# Nanobody variants against an autophagy-related protein

The target is an autophagy-related protein from Mesangiospermae.

Target sequence: MAKSYFKQENDLEKRKAEAARIREKYTDRIPVIVEKAENSDIPSIDKKKYLVPADLTVGQFVYVIRKRIKLSPEKAIFIFVDNVLPPTGAIMSAIYEEKKDEDGFLYVSYSGENTFGW

Starting nanobody, numbered sequentially along the chain: EVQLVESGGGLVQAGGSLRLFCAASGFTFSNYVMAWLRQAPGKRREWVAYIDSDGRTDYADSVRDRFTISRDNAKNTVSLQMNSLKPEDTAIYFCAADDSSYVRYPGDVLRFDHWGQGTQVTVSS

The predicted pose of the binder on its target:
Amino acid sequence: MAKSYFKQENDLEKRKAEAARIREKYTDRIPVIVEKAENSDIPSIDKKKYLVPADLTVGQFVYVIRKRIKLSPEKAIFIFVDNVLPPTGAIMSAIYEEKKDEDGFLYVSYSGENTFGW
Amino acid sequence: EVQLVESGGGLVQAGGSLRLFCAASGFTFSNYVMAWLRQAPGKRREWVAYIDSDGRTDYADSVRDRFTISRDNAKNTVSLQMNSLKPEDTAIYFCAADDSSYVRYPGDVLRFDHWGQGTQVTVSS
């Protein structure tokens, strides 16, 4: 997770322009980039770009990711923002305003482990 | 210019079936999320079904198991097969497309950029 595939595939100017366009068009939504943490055995997600309602909780967003990767109910999943595990009750828009990247996207990684980057 | 043109609407008896089509042009169809929404007289527009660029689908509970959305990327069309129609399915049906490749939270389809003119479906009792 030291490097984002989305950042590798798109230069900063393009990322900034896209995030600005999305935020202007959907003022009550936030643009999120979701990528799998390196070396996790959890299934890979097939789409990186997510547009989430501003009032969505972290727990609700985790549910979306679980469904997207078809994770078995008994398996754990954790999401990380800036290598920190946010509380499940936290509001995604509050996290966005605090932790969004300079390009205007919120970057989220997911893993089957609750410890990041060891 | 993006254009969405619906067809296939009409009058049908309750219990019957109807297939709607939406022809799309002016964009790279295979990269878009496509959806059907409907609006009955005096009611708010409601979502019916969507299909993402990978063919993944979702449906409103009121039509689940009766309606099937599909897409044909070679012909730039999306269709809606409607079975076991009920009078409450009577509405103008709209095709919609979003030029972003973003995954939406379930049911979050009312903010799409492009809309067709709609096609009337009337289900008689």

All structures and outcomes here are computed predictions, unverified by measurement.

## Aspartate 98 to asparagine, aspartate 113 to methionine

Binder Asp98 grazes target Tyr26, and binder Asp113 forms a salt bridge with target Lys25. If we introduce both substitutions, we see much looser predicted binding. The variant has no reliable pose to explain why, and the starting design remains the parent.

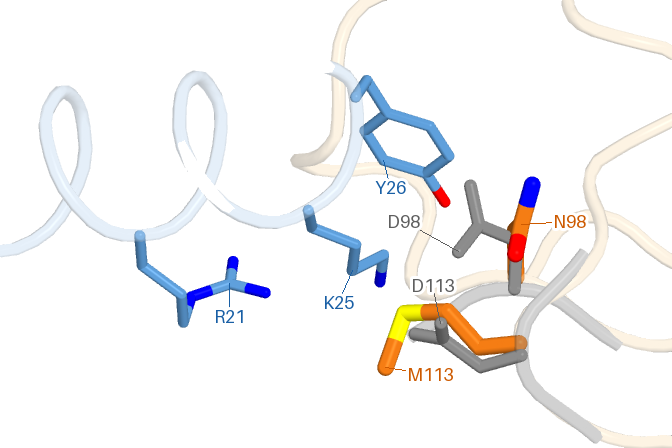
Aspartate 98 to asparagine and aspartate 113 to methionine, overlaid on the parent's pose, with old side chains gray, new ones orange, and target Arg21, Lys25 and Tyr26 blue. These views use one predicted model apiece and draw its polar contacts as dashes; the text goes by what most predictions agree on, which may be fewer bonds.

## Aspartate 52 to isoleucine, arginine 104 to aspartate

Binder Asp52 pairs with target Arg68, while binder Arg104 hydrogen-bonds to target Tyr26 and rests against Leu51. The modelled variant looks like a far worse binder than the parent. Its placement is uncertain; either the lost salt bridge or the charge reversal could be responsible.

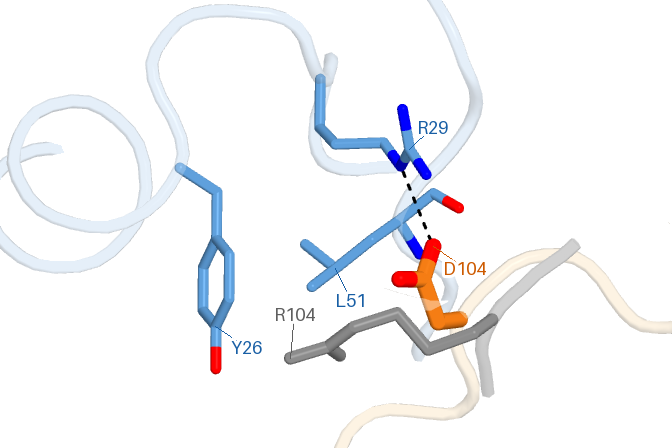
Arginine 104 to aspartate, with target Tyr26, Arg29 and Leu51.

## Arginine 56 to phenylalanine, valine 103 to alanine

Binder Arg56 pairs with target Asp46 and hydrogen-bonds to the backbone of target Arg68, but lies against that residue's like charge. Binder Val103 touches target Lys47 and Tyr50, making backbone hydrogen bonds with strand residues Lys49 and Leu51. After these substitutions, predicted affinity is much higher, and the variant becomes the parent.

Phe56 lies against target helix residues Lys67 and Arg68, and Ala103 keeps valine's contacts. Target Lys47 gains a salt bridge with binder Asp52 and a backbone hydrogen bond with binder Ser100. Less repulsion and an easier fit against the strand may both contribute.

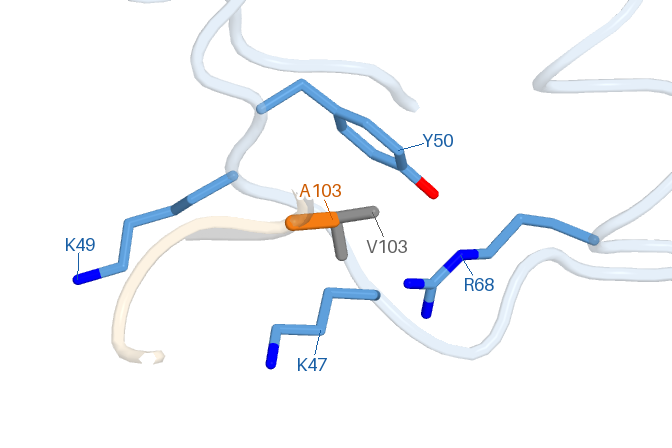
Valine 103 to alanine, with target Lys47, Lys49, Tyr50 and Arg68.

## Aspartate 98 to tryptophan, tyrosine 102 to tryptophan

Binder Asp98 now hydrogen-bonds to target Tyr26. Binder Tyr102 hydrogen-bonds to target Glu18 and nestles among Ile22, Lys49, Tyr50, Leu51 and Phe105. Given both tryptophans, the variant is expected to fall far short of the parent.

Trp98 makes no stable contact. Trp102 keeps the packing and reaches target Pro31, but loses the hydrogen bond. The pocket may prefer tyrosine's size and hydroxyl, though either substitution could cause the loss.

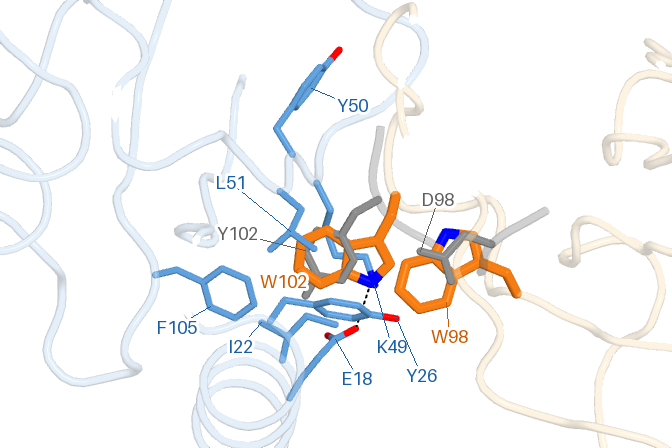
Aspartate 98 and tyrosine 102 to tryptophan, with target Glu18, Ile22, Tyr26 and Leu51.

## Serine 53 to methionine, tyrosine 102 to lysine

Binder Ser53 brushes target Lys47, and binder Tyr102 fills the pocket beside target Ile22. Following these substitutions, predicted affinity decreases sharply relative to the parent. No dependable pose emerges; placing a charge in a largely hydrophobic pocket is one plausible cost.

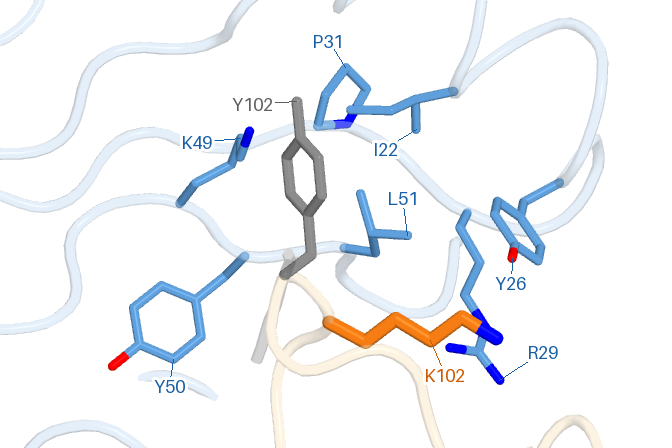
Tyrosine 102 to lysine, with target Ile22, Lys49, Tyr50 and Leu51.

## Aspartate 54 to glutamate, tyrosine 102 to valine

Binder Asp54 pairs with target Arg68 near the like-charged Asp46, while binder Tyr102 occupies its pocket. Predicted verdict for the pair: a large loss. The complex is not confidently modelled. Valine may underfill the pocket, and glutamate keeps a negative charge near target Asp46.

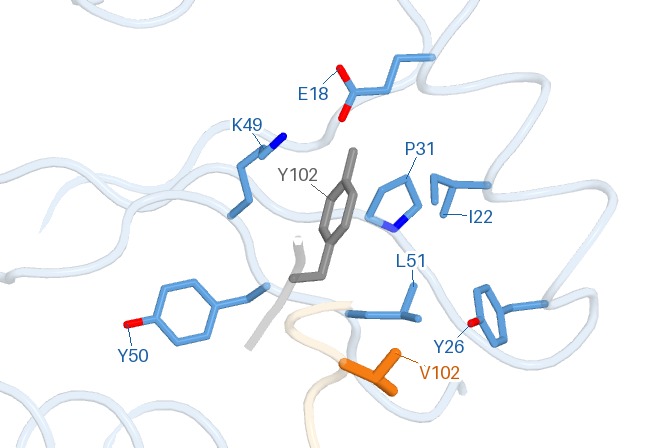
Tyrosine 102 to valine, overlaid on the parent's pose, with target Glu18, Ile22 and Leu51.

## Aspartate 113 to serine

Binder Asp113 forms a salt bridge with target helix residue Lys25. If we introduce serine, predicted binding holds about steady. Ser113 makes no lasting contact, suggesting that this bridge adds little. The parent keeps Asp113.

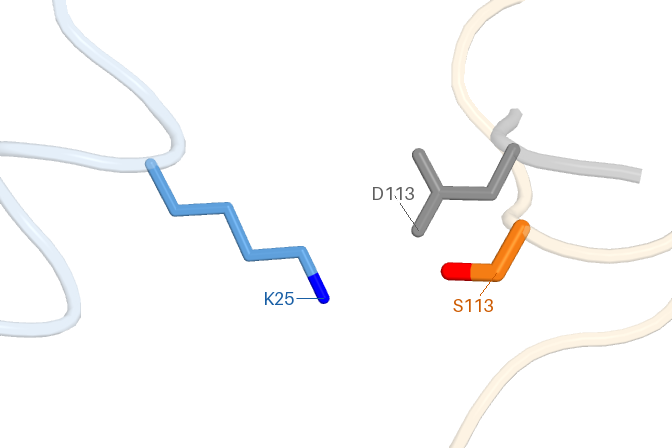
Aspartate 113 to serine, with target Lys25.

## Aspartate 54 to glutamate, phenylalanine 56 to methionine

Binder Asp54 pairs with target Arg68, and binder Phe56 leans on target Lys67 and Arg68. In prediction, this variant looks like a much worse binder than the parent. It finds no convincing pose; two more flexible side chains may hold this helix poorly.

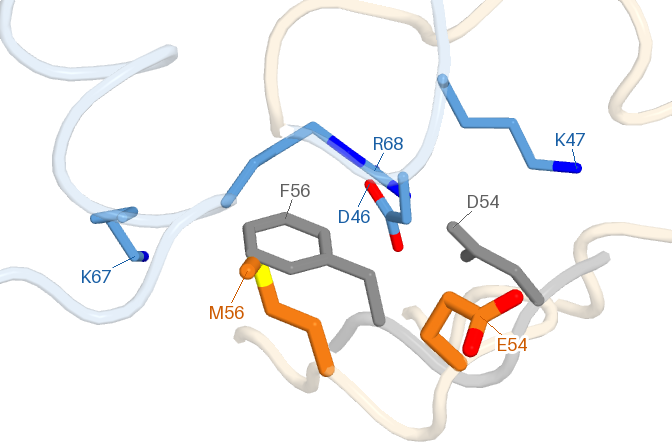
Aspartate 54 to glutamate and phenylalanine 56 to methionine, with target Asp46, Lys47, Lys67 and Arg68.

## Tyrosine 50 to asparagine, proline 106 to asparagine

Binder Tyr50 and Pro106 only skim target Arg68 and Val64, respectively. After both substitutions, computed affinity is far lower, with no trustworthy pose. Such light contacts do not explain the loss, though these residues might support the binder's loop shapes.

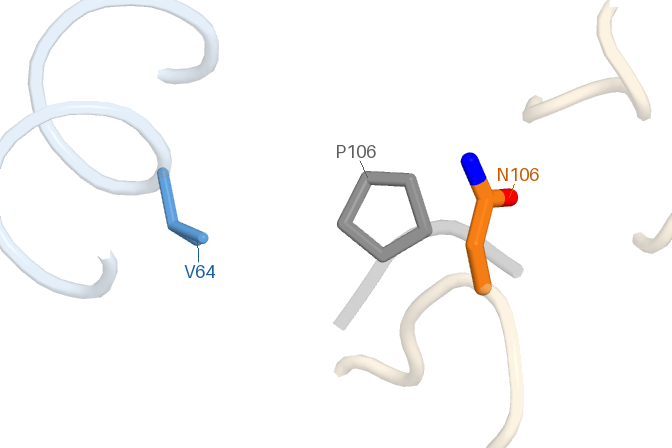
Proline 106 to asparagine, with target Val64.

## Phenylalanine 56 to tyrosine

Binder Phe56 rests against target Lys67 and Arg68. Given tyrosine, the variant is expected to roughly equal the parent in binding. Tyr56 touches the same residues, so the ring probably does the work and the hydroxyl adds little. The parent keeps Phe56.

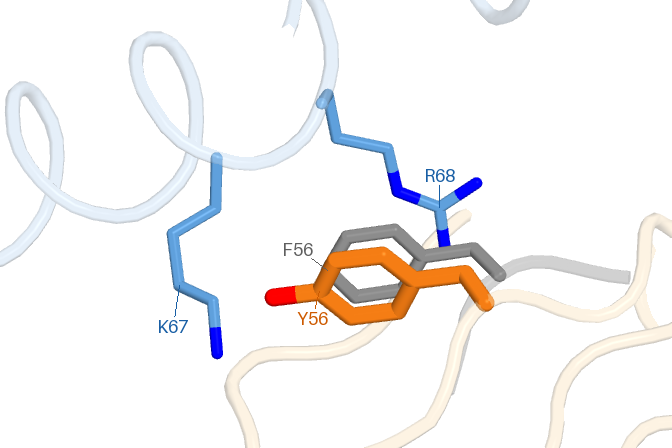
Phenylalanine 56 to tyrosine, with target Lys67 and Arg68.

## Serine 101 to glycine, aspartate 113 to glutamate

Binder Ser101 lightly contacts target Lys47 and Lys49, and binder Asp113 pairs with target Lys25. Following these substitutions, predicted affinity increases over the parent, and both are carried forward.

Gly101 makes a backbone hydrogen bond to target Lys47, and Glu113 keeps the salt bridge. Binder Ser100 settles against target Tyr26, while binder Arg104 approaches the like-charged target Arg29. Binder Asp52 and Ser100 lose their bonds to target Lys47, as does binder Asp98 to target Tyr26. Glycine's flexibility may let the loop reseat, but its effect is not separated from glutamate's.

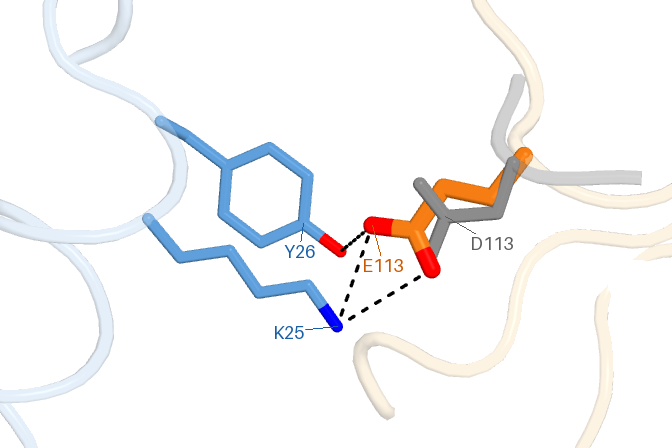
Aspartate 113 to glutamate, with target Lys25 and Tyr26.

## Aspartate 54 to serine

Binder Asp54 pairs with target Arg68 but presses against the negatively charged Asp46. Predicted verdict for serine: a gain, making this variant the parent.

Ser54 hydrogen-bonds to target Asp46 and Arg68 and fits against Asp46 and Lys47. A small neutral hydroxyl likely suits this mixed-charge patch because it can engage both charges without repelling either.

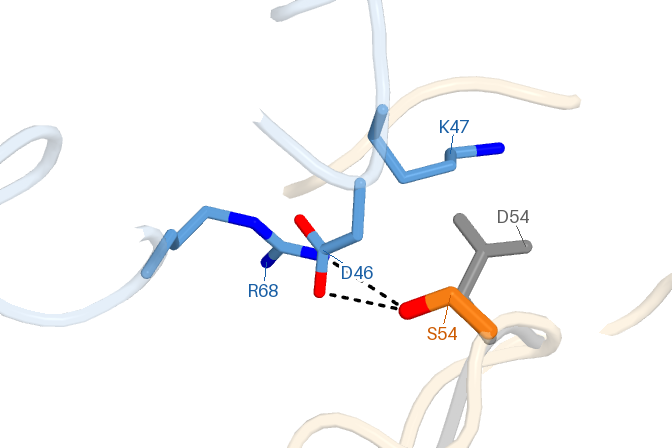
Aspartate 54 to serine, with target Asp46, Lys47 and Arg68.

## Tyrosine 102 to leucine, aspartate 108 to leucine

Binder Tyr102 hydrogen-bonds to target Glu18 from its pocket, and binder Asp108 forms a salt bridge with target Arg29. If we introduce both leucines, we see far looser predicted binding. The pose is unresolved, but leucine can supply neither polar interaction, which may account for the loss.

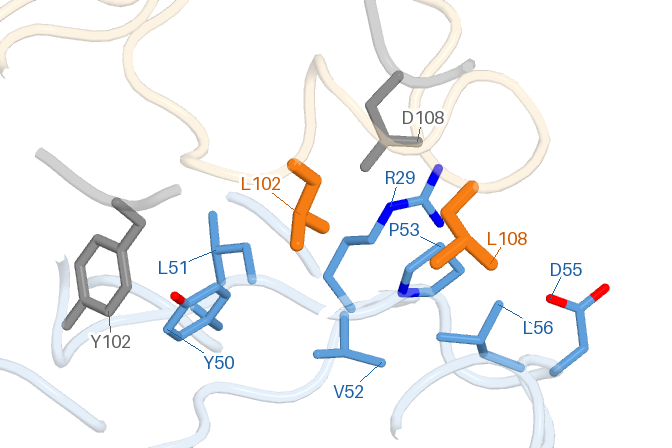
Tyrosine 102 and aspartate 108 to leucine, overlaid on the parent's pose, with target Arg29, Tyr50 and Leu51.

## Phenylalanine 56 to methionine, alanine 103 to valine

Binder Phe56 contacts target Lys67 and Arg68; binder Ala103 lies along the target strand, touching Lys47 and Tyr50. The modelled variant looks like a far weaker binder than the parent.

Both new residues retain these contacts, and Val103 also meets target Arg68. Binder Tyr102 gains packing against target Glu18, and a repulsion between binder Arg64 and target Lys67 disappears. However, binder Ser54 loses its packing against target Asp46, and binder Asp99 its salt bridge with target Lys25. Valine's bulk or the missing ring may shift the fit.

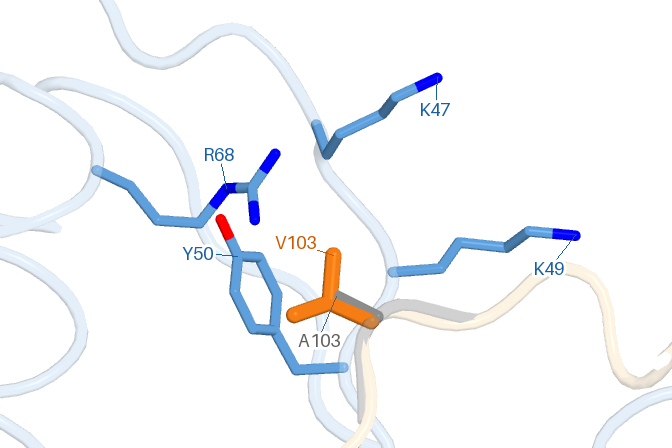
Alanine 103 to valine, with target Lys47, Lys49, Tyr50 and Arg68.

## Aspartate 99 to proline, tyrosine 102 to proline

Binder Asp99 pairs with target Lys25, and binder Tyr102 fills the pocket by target Glu18. After both substitutions, expected affinity is much lower, and no clear pose forms. The prolines remove an acid and an aromatic ring, and may also distort CDR3.

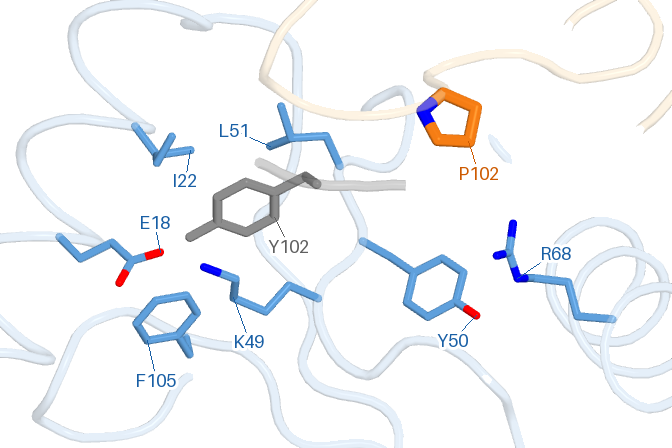
Tyrosine 102 to proline, overlaid on the parent's pose, with target Glu18, Ile22, Leu51 and Phe105.

## Aspartate 58 to tyrosine, serine 100 to phenylalanine

Binder Asp58 forms a salt bridge with target Lys67, and binder Ser100 touches target Tyr26. Given these substitutions, the variant is expected to bind far less well than the parent. With no reliable pose, lost charge pairing and crowding remain only possible causes.

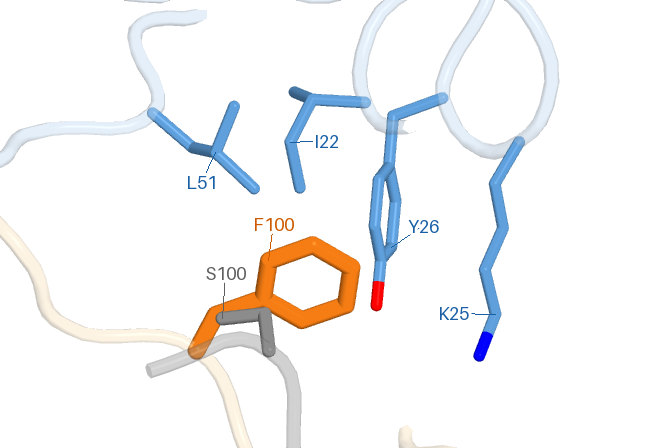
Serine 100 to phenylalanine, overlaid on the parent's pose, with target Ile22, Lys25, Tyr26 and Leu51.

## What the predictions favor

The best design carries Ser54, Phe56, Gly101, Ala103 and Glu113, and is predicted to bind far better than the start.

Final sequence: EVQLVESGGGLVQAGGSLRLFCAASGFTFSNYVMAWLRQAPGKRREWVAYIDSSGFTDYADSVRDRFTISRDNAKNTVSLQMNSLKPEDTAIYFCAADDSGYARYPGDVLRFEHWGQGTQVTVSS

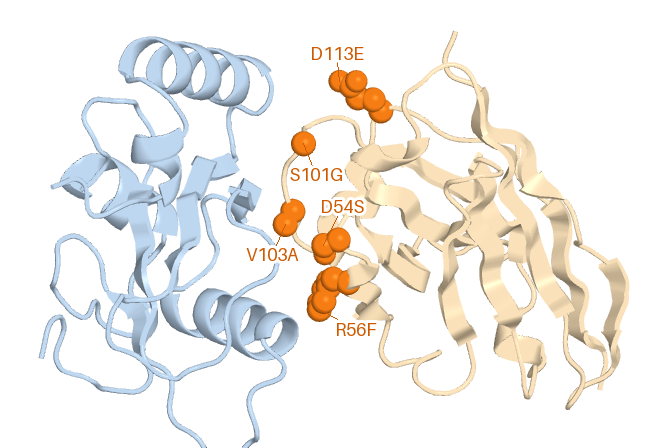
The final complex, with the target pale blue, the binder pale orange, and side chains that differ from the start as orange spheres.

CDR3 carries the core of the modelled interface. The predictions favor tyrosine at binder position 102, filling the hydrophobic pocket and hydrogen-bonding to target Glu18. Every replacement fares much worse, though always alongside another substitution. The favored neighbors are small, with Gly101 and Ala103 making backbone hydrogen bonds along target Lys47 to Leu51, although neither is tested alone. Binder Tyr105, never varied, covers target Pro53, Leu56 and Val64.

In CDR2, the predictions favor a small neutral hydrogen-bonding residue at 54 and an aromatic ring at 56. Binder acids at 52, 58, 99 and 108 meet target Arg68, Lys67, Lys25 and Arg29, respectively, while the charge at 113 appears dispensable.

The predictions argue against an acid at 54 beside target Asp46. Less directly, through paired substitutions, they discourage arginine or methionine at 56, added bulk at 98, 100 or 103, and any loss of Tyr102.